# Fitting a minibinder to a wild olive protein

A tyrosine, flanked along its strand by a proline and a phenylalanine, marks the binding site on increased DNA methylation 3-like isoform X1 from wild olive (Olea europaea var. sylvestris). All structures and outcomes here come from computation, and no affinity has been measured.

Target sequence: MPLLPIPNVERYYLNASLILTGTACKGGTGPPVGAVDIGVSKSAFYFRIAVPGVKKDPAGRFGCEIERDGRVSIRGVTSTGVKTVSKYSRVFELKFQQQCPPGPFTLYFSLPGPVDPSLFSPYFRSDGIFEAVVAKY

Starting binder: GRIRLEELGAEEEELDIDGRPVYVEMMLMRWEVGDDVYYAFEATFYYRDDDGREREIAIVIRVRRRRDDEESADEIFERLRRRAIRRFRRRIRQ

In silico complex, binder last:
């Protein structure tokens, strides 16, 4: 496909707008890296963490630690948010960026109470959510 | 006792299942509790059904092993991969 003609060059103000319609209007633009939801039942805690663009790596860079007192840490490496993109034989320099920068991260949060580590059910969803259930102590 | 979950491996593969092209993404996680070792194997299958529609199926297998068990991570991955593919094949025949 041939390149489109370059428009007349004038001063452009780099002021990107996000327009949301339908159900997208009800929650914002999507979960940022590290957004955490915590749920509680009679016997267990549930949590889910937004980790979009986290690189799944045989070197074990993704990990989750849960202490008996309920403290949680999540580590990983994001691959999103690079400032220069090479696509379709072109190099693009991003002029407006809201995605998390790439690189290693660690997230910390606490569950509302102590845990029993004998019952732990992790799941790393394909949509970039890591979720888990862990029993209460 | 704390929980320390680690990713042990992730692979993707193109398969031919009974003449049907299938793409699968797989991940193995491991953690320990006392003398037990737990694994969670996740396999997400992408394929076209008989009507030509694109489908996605996730199969999750969780197993418990003893810490002194000598099966390597590679052996566990391959065994659970075979089990996940078998479950997938059965599922798409229904």
């Amino acid at each position: 496909m041939p390149l489109l003609p370059i428009p007349n060059v004038e001063r452009y103000y780099l002021n990107a707008s996000l327009i949301l319609t339908g159900t997208a209007c009800k929650g914002g633009t999507g979960p940022p890296v590290g957004a955490v939801d915590i749920g509680v039942s009679k016997s267990a805690f549930y949590f889910r963490i937004a980790v979009p663009g986290v690189k799944k790596d045989p070197a074990g860079r993704f990990g989750c630690e849960i202490e008996r007192d309920g403290r949680v840490s999540i580590r990983g490496v994001t691959s999103t948010g690079v400032k220069t993109v090479s696509k379709y034989s072109r190099v693009f320099e991003l002029k407006f960026q809201q995605q998390c920068p790439p690189g290693p991260f660690t997230l910390y949060f606490s569950l509302p109470g102590p845990v029993d580590p004998s019952l732990f059910s992790p799941y790393f969803r394909s949509d970039g959510i890591f979720e888990a259930v862990v029993a209460k102590y | 006792g704390r929980i320390r979950l680690e990713e042990l491996g992730a692979e993707e593969e193109e398969l031919d299942i009974d003449g049907r092209p299938v793409y699968v993404e797989m991940m193995l996680m491991r953690w320990e509790v006392g003398d037990d070792v737990y694994y969670a194997f996740e396999a997400t299958f992408y394929y076209r059904d008989d009507d030509g529609r694109e489908r996605e199926i996730a199969i999750v297998i969780r197993v418990r092993r003893r810490r002194d068990d000598e099966e390597s991570a590679d052996e566990i991955f391959e065994r659970l991969r075979r089990r996940a593919i078998r479950r997938f094949r059965r599922r798409i025949r229904q």

Each design changes the running best, initially this 94-residue minibinder. Swapped residues belong to the binder, and the partners they touch belong to the target.

## Design 1

On the binder's first strand, Arg4 touches target Glu65, Leu5 lies against Phe62, Cys64, Phe120 and Pro122, and Glu7 meets Lys56, Asp57 and Phe62. On the fourth, Glu56 hydrogen-bonds to Ser126. What follows from Arg4 to Tyr, Leu5 to Asp, Glu7 to Gln and Glu56 to Gln?

Prediction: The design ranks far worse, with no reliable docking. Placing aspartate's charge in a hydrophobic patch is a likely cause.

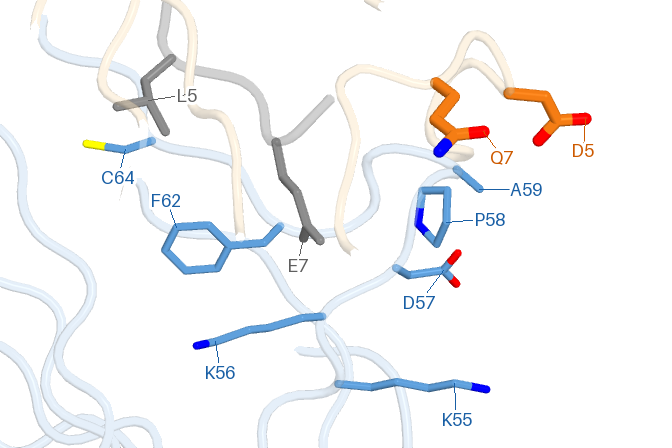
Glu7 to Gln and Leu5 to Asp, overlaid on the earlier pose near target Lys56, Phe62 and Cys64, with old side chains gray, new ones orange and target residues blue. Dashes in these pictures mark polar contacts in a single prediction; the discussion ignores those that don't recur across predictions.

## Design 2

Trp31, on the second strand, shares target Phe120 and Pro122 with Leu5. How do Leu5 to Thr and Trp31 to Leu fare?

Prediction: Predicted binding is greatly reduced, and the pose is uncertain. Shrinking both side chains probably leaves the patch poorly covered.

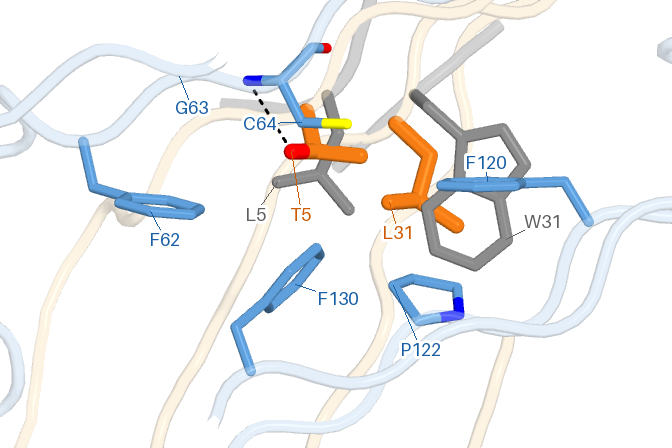
Leu5 to Thr and Trp31 to Leu near target Phe62, Phe120 and Pro122.

## Design 3

Third-strand Glu42 rests on target Tyr123 and Phe124 and hydrogen-bonds to the latter's backbone. What if Glu42 to Leu accompanies Trp31 to Tyr, over Phe120 and Pro122?

Prediction: The pair is expected to hurt badly, and no convincing complex emerges. Leucine's side chain cannot hydrogen-bond and tyrosine offers less surface than tryptophan; either could matter.

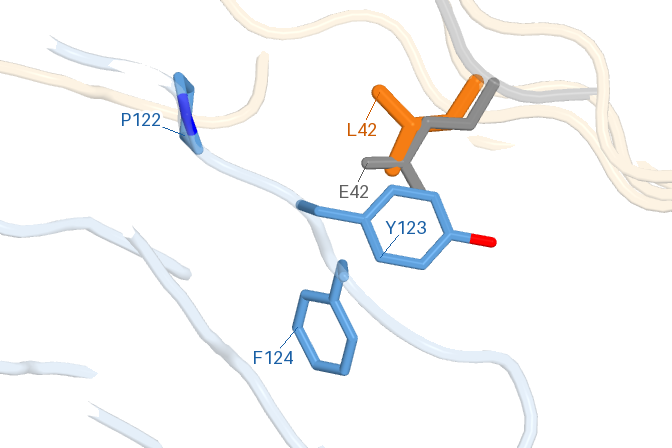
Glu42 to Leu beside target Pro122, Tyr123 and Phe124.

## Design 4

Gly1 grazes target Arg68 and Pro117, Glu6 grazes Phe62 and Arg75, and Tyr46 grazes Ser126. What happens with Gly1 to Ser, Glu6 to Pro, Tyr46 to Trp and, at the hydrophobic patch, Trp31 to Phe?

Prediction: This ranks far worse, without a dependable pose. Proline may distort the strand that pairs with the target, and phenylalanine may cover too little of the patch.

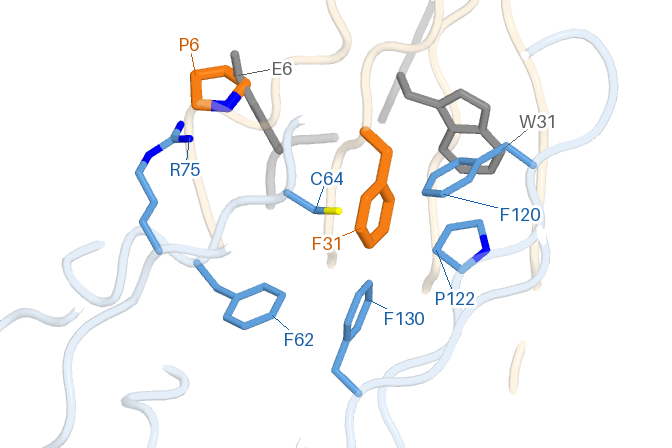
Trp31 to Phe and Glu6 to Pro near target Phe62, Arg75, Phe120 and Pro122.

## Design 5

Ile3 pairs its backbone with target Ile66 and nestles against Pro117 and Phe120. Glu7 pairs with Phe62, Tyr38 brushes Ser118, and Arg62 hydrogen-bonds to the Pro122 backbone. What do Ile3 to Arg, Glu7 to Val, Tyr38 to Gln and Arg62 to Lys do?

Prediction: Predicted binding falls sharply, leaving the binder's placement unclear. Charged arginine seems ill suited to Ile3's nonpolar surroundings, though the other swaps may contribute.

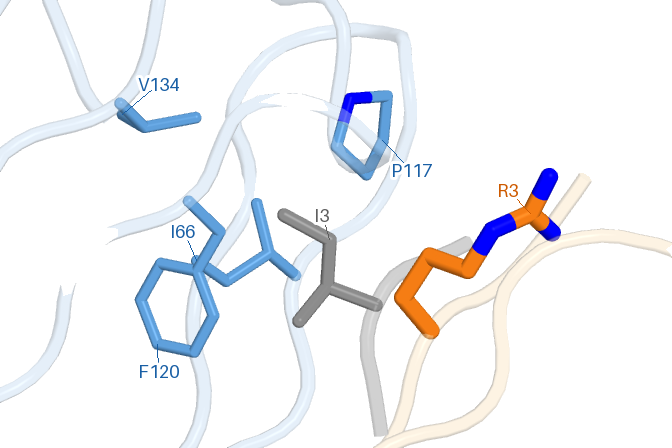
Ile3 to Arg among target Ile66, Pro117 and Phe120.

## Design 6

Ile3 and Leu5 flank target Phe120, Glu6 skims Arg75, and Arg62 bonds to Pro122. Where do Ile3 to Leu, Leu5 to Phe, Glu6 to Leu and Arg62 to Ala rank?

Prediction: They rank worse. Leu3 keeps its partners, Phe5 extends to target Gly63, Phe124 and Phe130, and Leu6 touches Arg61. Ala62 loses its hold, which may outweigh the added packing.

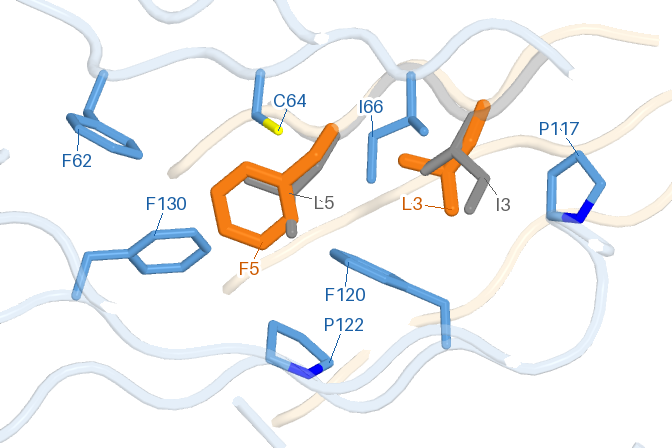
Leu5 to Phe and Ile3 to Leu near target Phe62, Ile66, Phe120 and Phe130.

## Design 7

Leu5 sits in the hydrophobic patch, Glu56 bonds to target Ser126, and Gly9 and Tyr46 lightly brush Pro58 and Ser126, respectively. What comes of Leu5 to Ser, Gly9 to Phe, Tyr46 to Glu and Glu56 to Arg?

Prediction: Predicted binding is much reduced, and no pose can be trusted. Small, polar serine probably cannot replace leucine among aromatic rings.

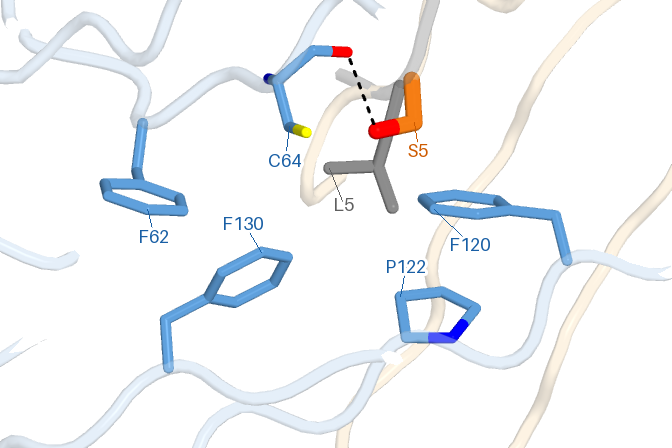
Leu5 to Ser near target Phe62, Cys64 and Phe120.

## Design 8

Arg2, in the opening loop, forms salt bridges with target Glu65 and Glu67. Ala10 touches Lys56, Ala58 skims Tyr123, and Arg62 bonds to Pro122. How do Arg2 to Lys, Ala10 to Ser, Ala58 to His and Arg62 to Trp compare?

Prediction: The design ranks worse. Lys2 keeps the salt bridges, Ser10 bonds to the target Lys56 backbone, and His58 remains peripheral. Trp62 leans on target Ser121, while the hydrogen bonds to Pro122 and Ser126 disappear, plausibly explaining the decline.

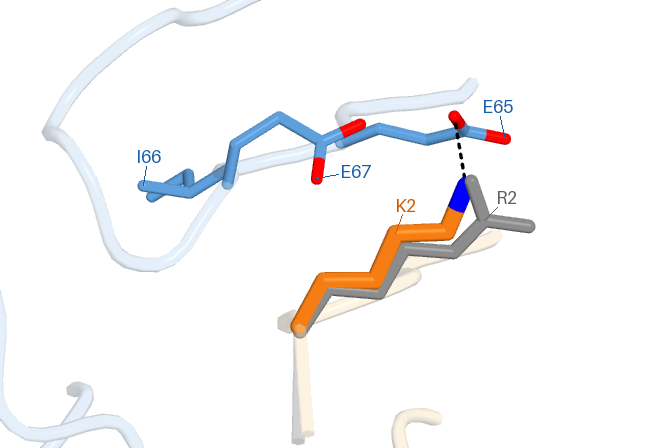
Arg2 to Lys beside target Glu65 and Glu67.

## Design 9

Second-strand Met27 lies against target Lys56 and Phe124, while Gly1 hovers near Arg68 and Pro117. What is the effect of Gly1 to Ser and Met27 to Ile?

Prediction: Predicted binding is improved, making this the running best. Ser1 stays marginal and Ile27 shifts onto target Lys55. Binder Glu25 and Glu42 gain salt bridges to Lys56 and Lys55, respectively. Strand-favoring isoleucine may let these charges meet, although neither swap is tested alone.

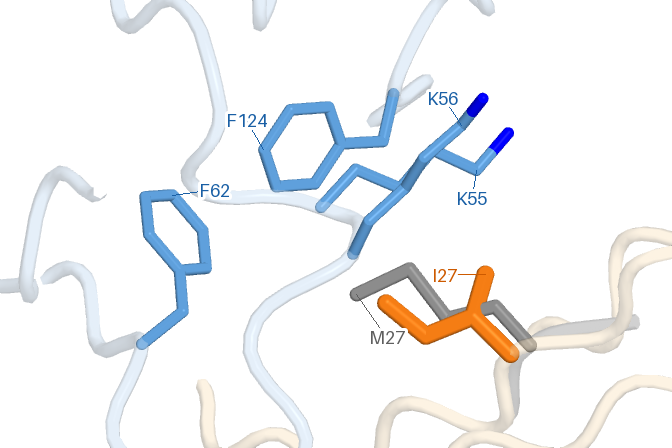
Met27 to Ile near target Lys55, Lys56 and Phe124.

## Design 10

Glu42 now bridges to target Lys55 besides holding Tyr123 and Phe124; Tyr46 only skims Ser126. What do Glu42 to Gln and Tyr46 to Arg bring?

Prediction: Predicted binding is essentially unchanged, so the running best stays. Arg46 finds no lasting partner, and both new salt bridges vanish. Gln42 retains the packing and the Phe124 backbone bond, which may matter more than charge here.

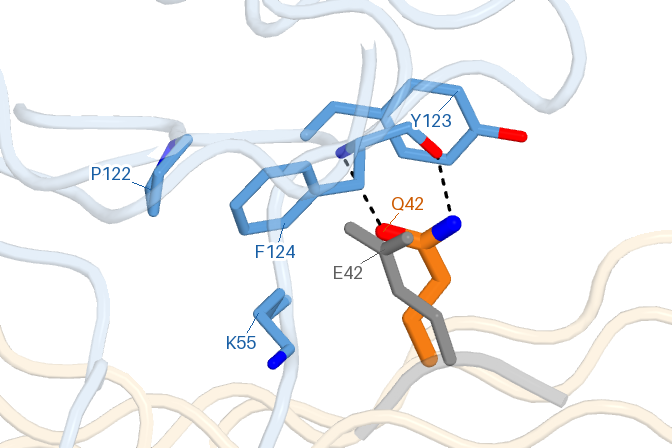
Glu42 to Gln near target Lys55, Tyr123 and Phe124.

## Design 11

Glu7 touches target Gly60 and Phe62, Glu12 has no regular partner, Glu42 engages Lys55, Tyr123 and Phe124, and Thr44 grazes Lys55. What about Glu7 to Gln, Glu12 to Val, Glu42 to Asp and Thr44 to Asp?

Prediction: This ranks better, and all four swaps carry forward. Gln7 adds a hydrogen bond to the target Phe62 backbone, and Val12 meets Lys56. Asp42 keeps the Phe124 bond while Asp44 takes over the Lys55 salt bridge. Sharing those jobs may help, as may glutamine's ability to donate hydrogen bonds.

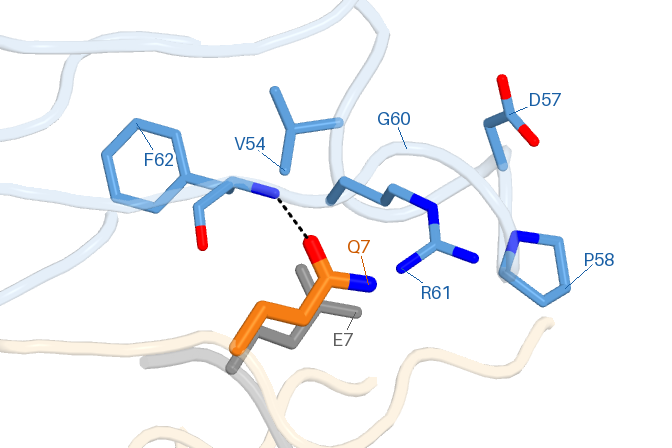
Glu7 to Gln beside target Asp57, Gly60 and Phe62.

## Design 12

Ile3 sits against target Ile66, Pro117 and Phe120, Gln7 bonds to Phe62, Glu25 bridges to Lys56, and Arg62 bonds to Pro122. How do Ile3 to Lys, Gln7 to Trp, Glu25 to Asp and Arg62 to Ile perform?

Prediction: They are expected to hurt severely, and docking becomes unreliable. Lysine brings charge into a nonpolar spot, while the other swaps may each disturb a polar link.

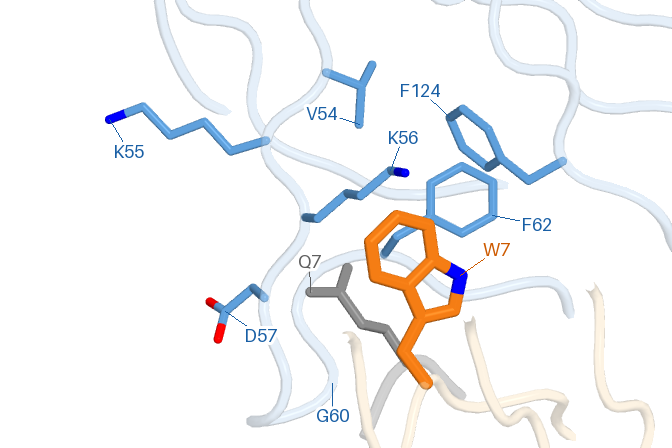
Gln7 to Trp near target Lys56, Asp57 and Phe62.

## Design 13

Leu5's patch now includes target Phe130. Ala10 touches Lys55, Glu25 bridges to Lys56, and Asp42 holds Tyr123 and Phe124. What results from Leu5 to Ala, Ala10 to Arg, Glu25 to Lys and Asp42 to Gly?

Prediction: The design ranks far worse. Ala5 keeps its backbone pairing but packs against only target Phe120. Arg10 sits by positively charged Lys56, Lys25 turns to Ser126, and Gly42 loses the Phe124 bond. Thinner packing and mismatched charges probably combine.

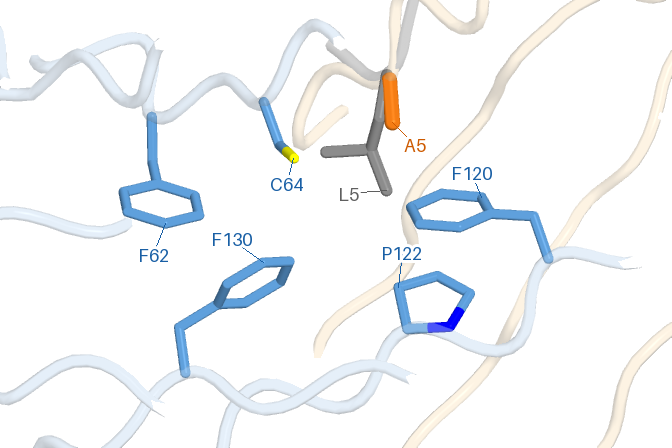
Leu5 to Ala near target Phe62, Phe120 and Phe130.

## Design 14

Ser1 and Glu6 lie at the fringe, near target Arg68 and Arg75, respectively. Ile3 fits against Ile66 and Phe120, and Glu25 pairs with Lys56. What follows Ser1 to His, Ile3 to Tyr, Glu6 to Lys and Glu25 to His?

Prediction: Predicted binding drops steeply, with no credible pose. Tyrosine may crowd Ile3's space, and histidine cannot supply Glu25's negative charge.

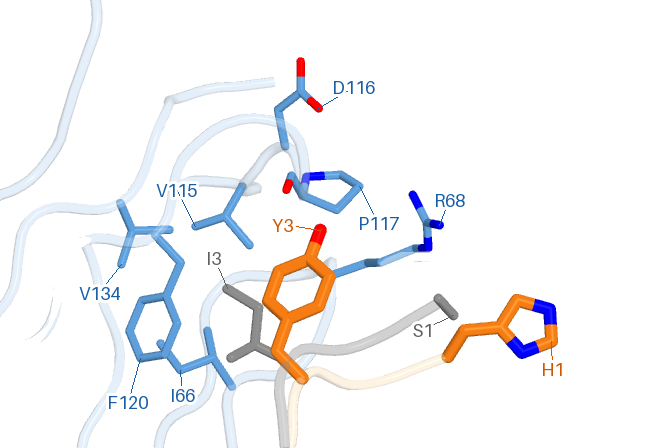
Ile3 to Tyr and Ser1 to His near target Ile66, Arg68, Pro117 and Phe120.

## Design 15

Ala10 and Glu25 face target Lys55 and Lys56, Trp31 covers Phe120 and Pro122, and fourth-strand Val60 touches Tyr123. How do Ala10 to Lys, Glu25 to Lys, Trp31 to Tyr and Val60 to Ile rank?

Prediction: They rank far worse. Tyr31 keeps the same partners, but Ile60 scarcely reaches target Tyr123. Lys10 lies against Lys56 and the Glu25 salt bridge is gone, suggesting charge repulsion.

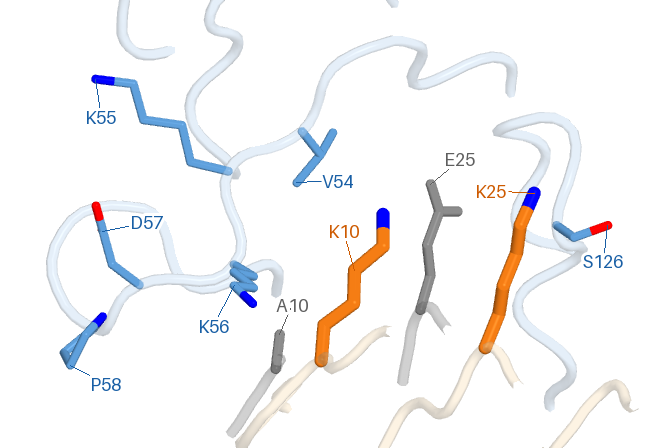
Ala10 to Lys and Glu25 to Lys near target Lys55, Lys56 and Ser126.

## Design 16

Glu11 skims target Lys55, Glu56 bonds to Ser126, Val60 rests on Tyr123, and loop residue Arg67 has no steady partner. What happens with Glu11 to Arg, Glu56 to Leu, Val60 to Pro and Arg67 to Leu?

Prediction: Predicted binding is improved, and this becomes the running best. Pro60 stays on target Tyr123, Leu56 merely grazes Ser126, and Arg11 and Leu67 make no lasting contact. Binder Gln7 gains a bond to the Asp57 backbone, and Met29 reaches Phe62. Proline often packs well against aromatic rings, but the contacts do not clearly explain the gain.

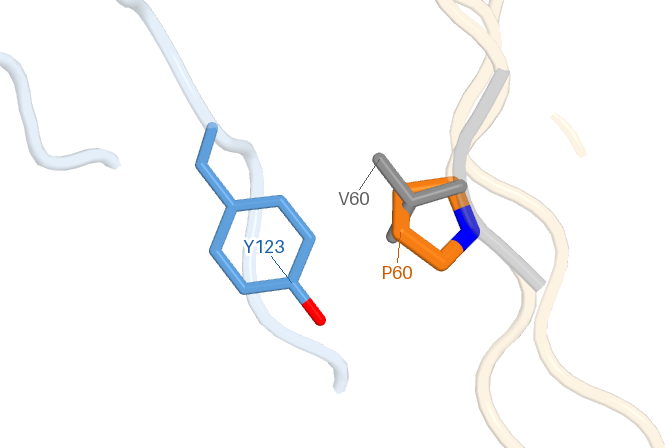
Val60 to Pro beside target Tyr123.

## Design 17

Arg2 bridges to target Glu65 and Glu67, Arg4 bridges to Glu65, Val12 touches Lys56, and Asp42 bonds to Phe124. What do Arg2 to Tyr, Arg4 to His, Val12 to Ala and Asp42 to Leu yield?

Prediction: The design ranks worse. Tyr2 still touches target Glu67 and His4 hydrogen-bonds to Glu65, but their salt bridges are gone. Ala12 loses contact, and Leu42 packs without the backbone bond. These losses probably add up.

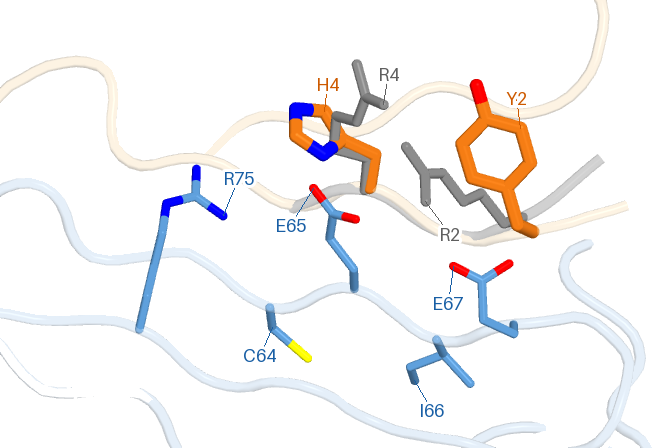
Arg2 to Tyr and Arg4 to His beside target Glu65 and Glu67.

## What this target wants

The overall best is design 16, which combines the swaps from designs 9, 11 and 16. It ranks far better than the start and has a confidently predicted interface.

Final binder: SRIRLEQLGARVEELDIDGRPVYVEMILMRWEVGDDVYYAFDADFYYRDDDGRERLIAIPIRVRRRLDDEESADEIFERLRRRAIRRFRRRIRQ

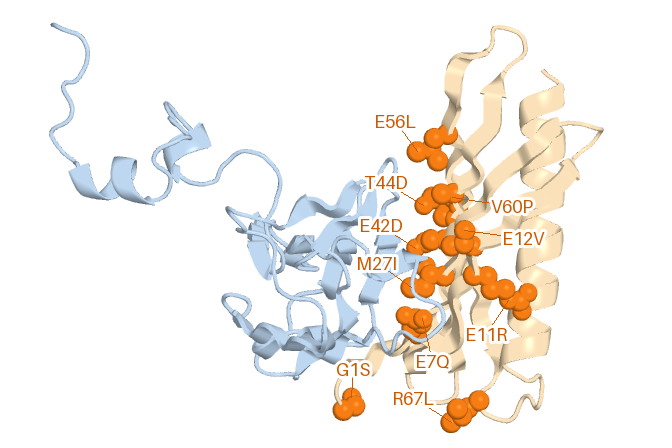
The final complex, with the target pale blue, the binder pale orange and side chains changed from the start as orange spheres.

Because swaps come in groups, individual roles remain inferences. The predictions favor a first strand whose backbone pairs with target Phe62, Cys64 and Ile66, with binder Ile3, Leu5 and Trp31 covering the hydrophobic patch around target Phe120 and Pro122. Binder Ile27, Met29 and Pro60 extend that nonpolar cover toward target Phe124 and Tyr123.

Around it, they favor complementary charges: binder Arg2 and Arg4 at target Glu65 and Glu67, and binder Glu25 and Asp44 at target Lys56 and Lys55. They also favor side chains that hydrogen-bond to the target's backbone, namely Gln7, Asp42 and Arg62.

The predictions disfavor charged or aromatic residues at binder position 3, small or polar ones at 5, smaller substitutes for Trp31, positive charge at 10 and 25, and losing the hydrogen bonds made by 42 and 62.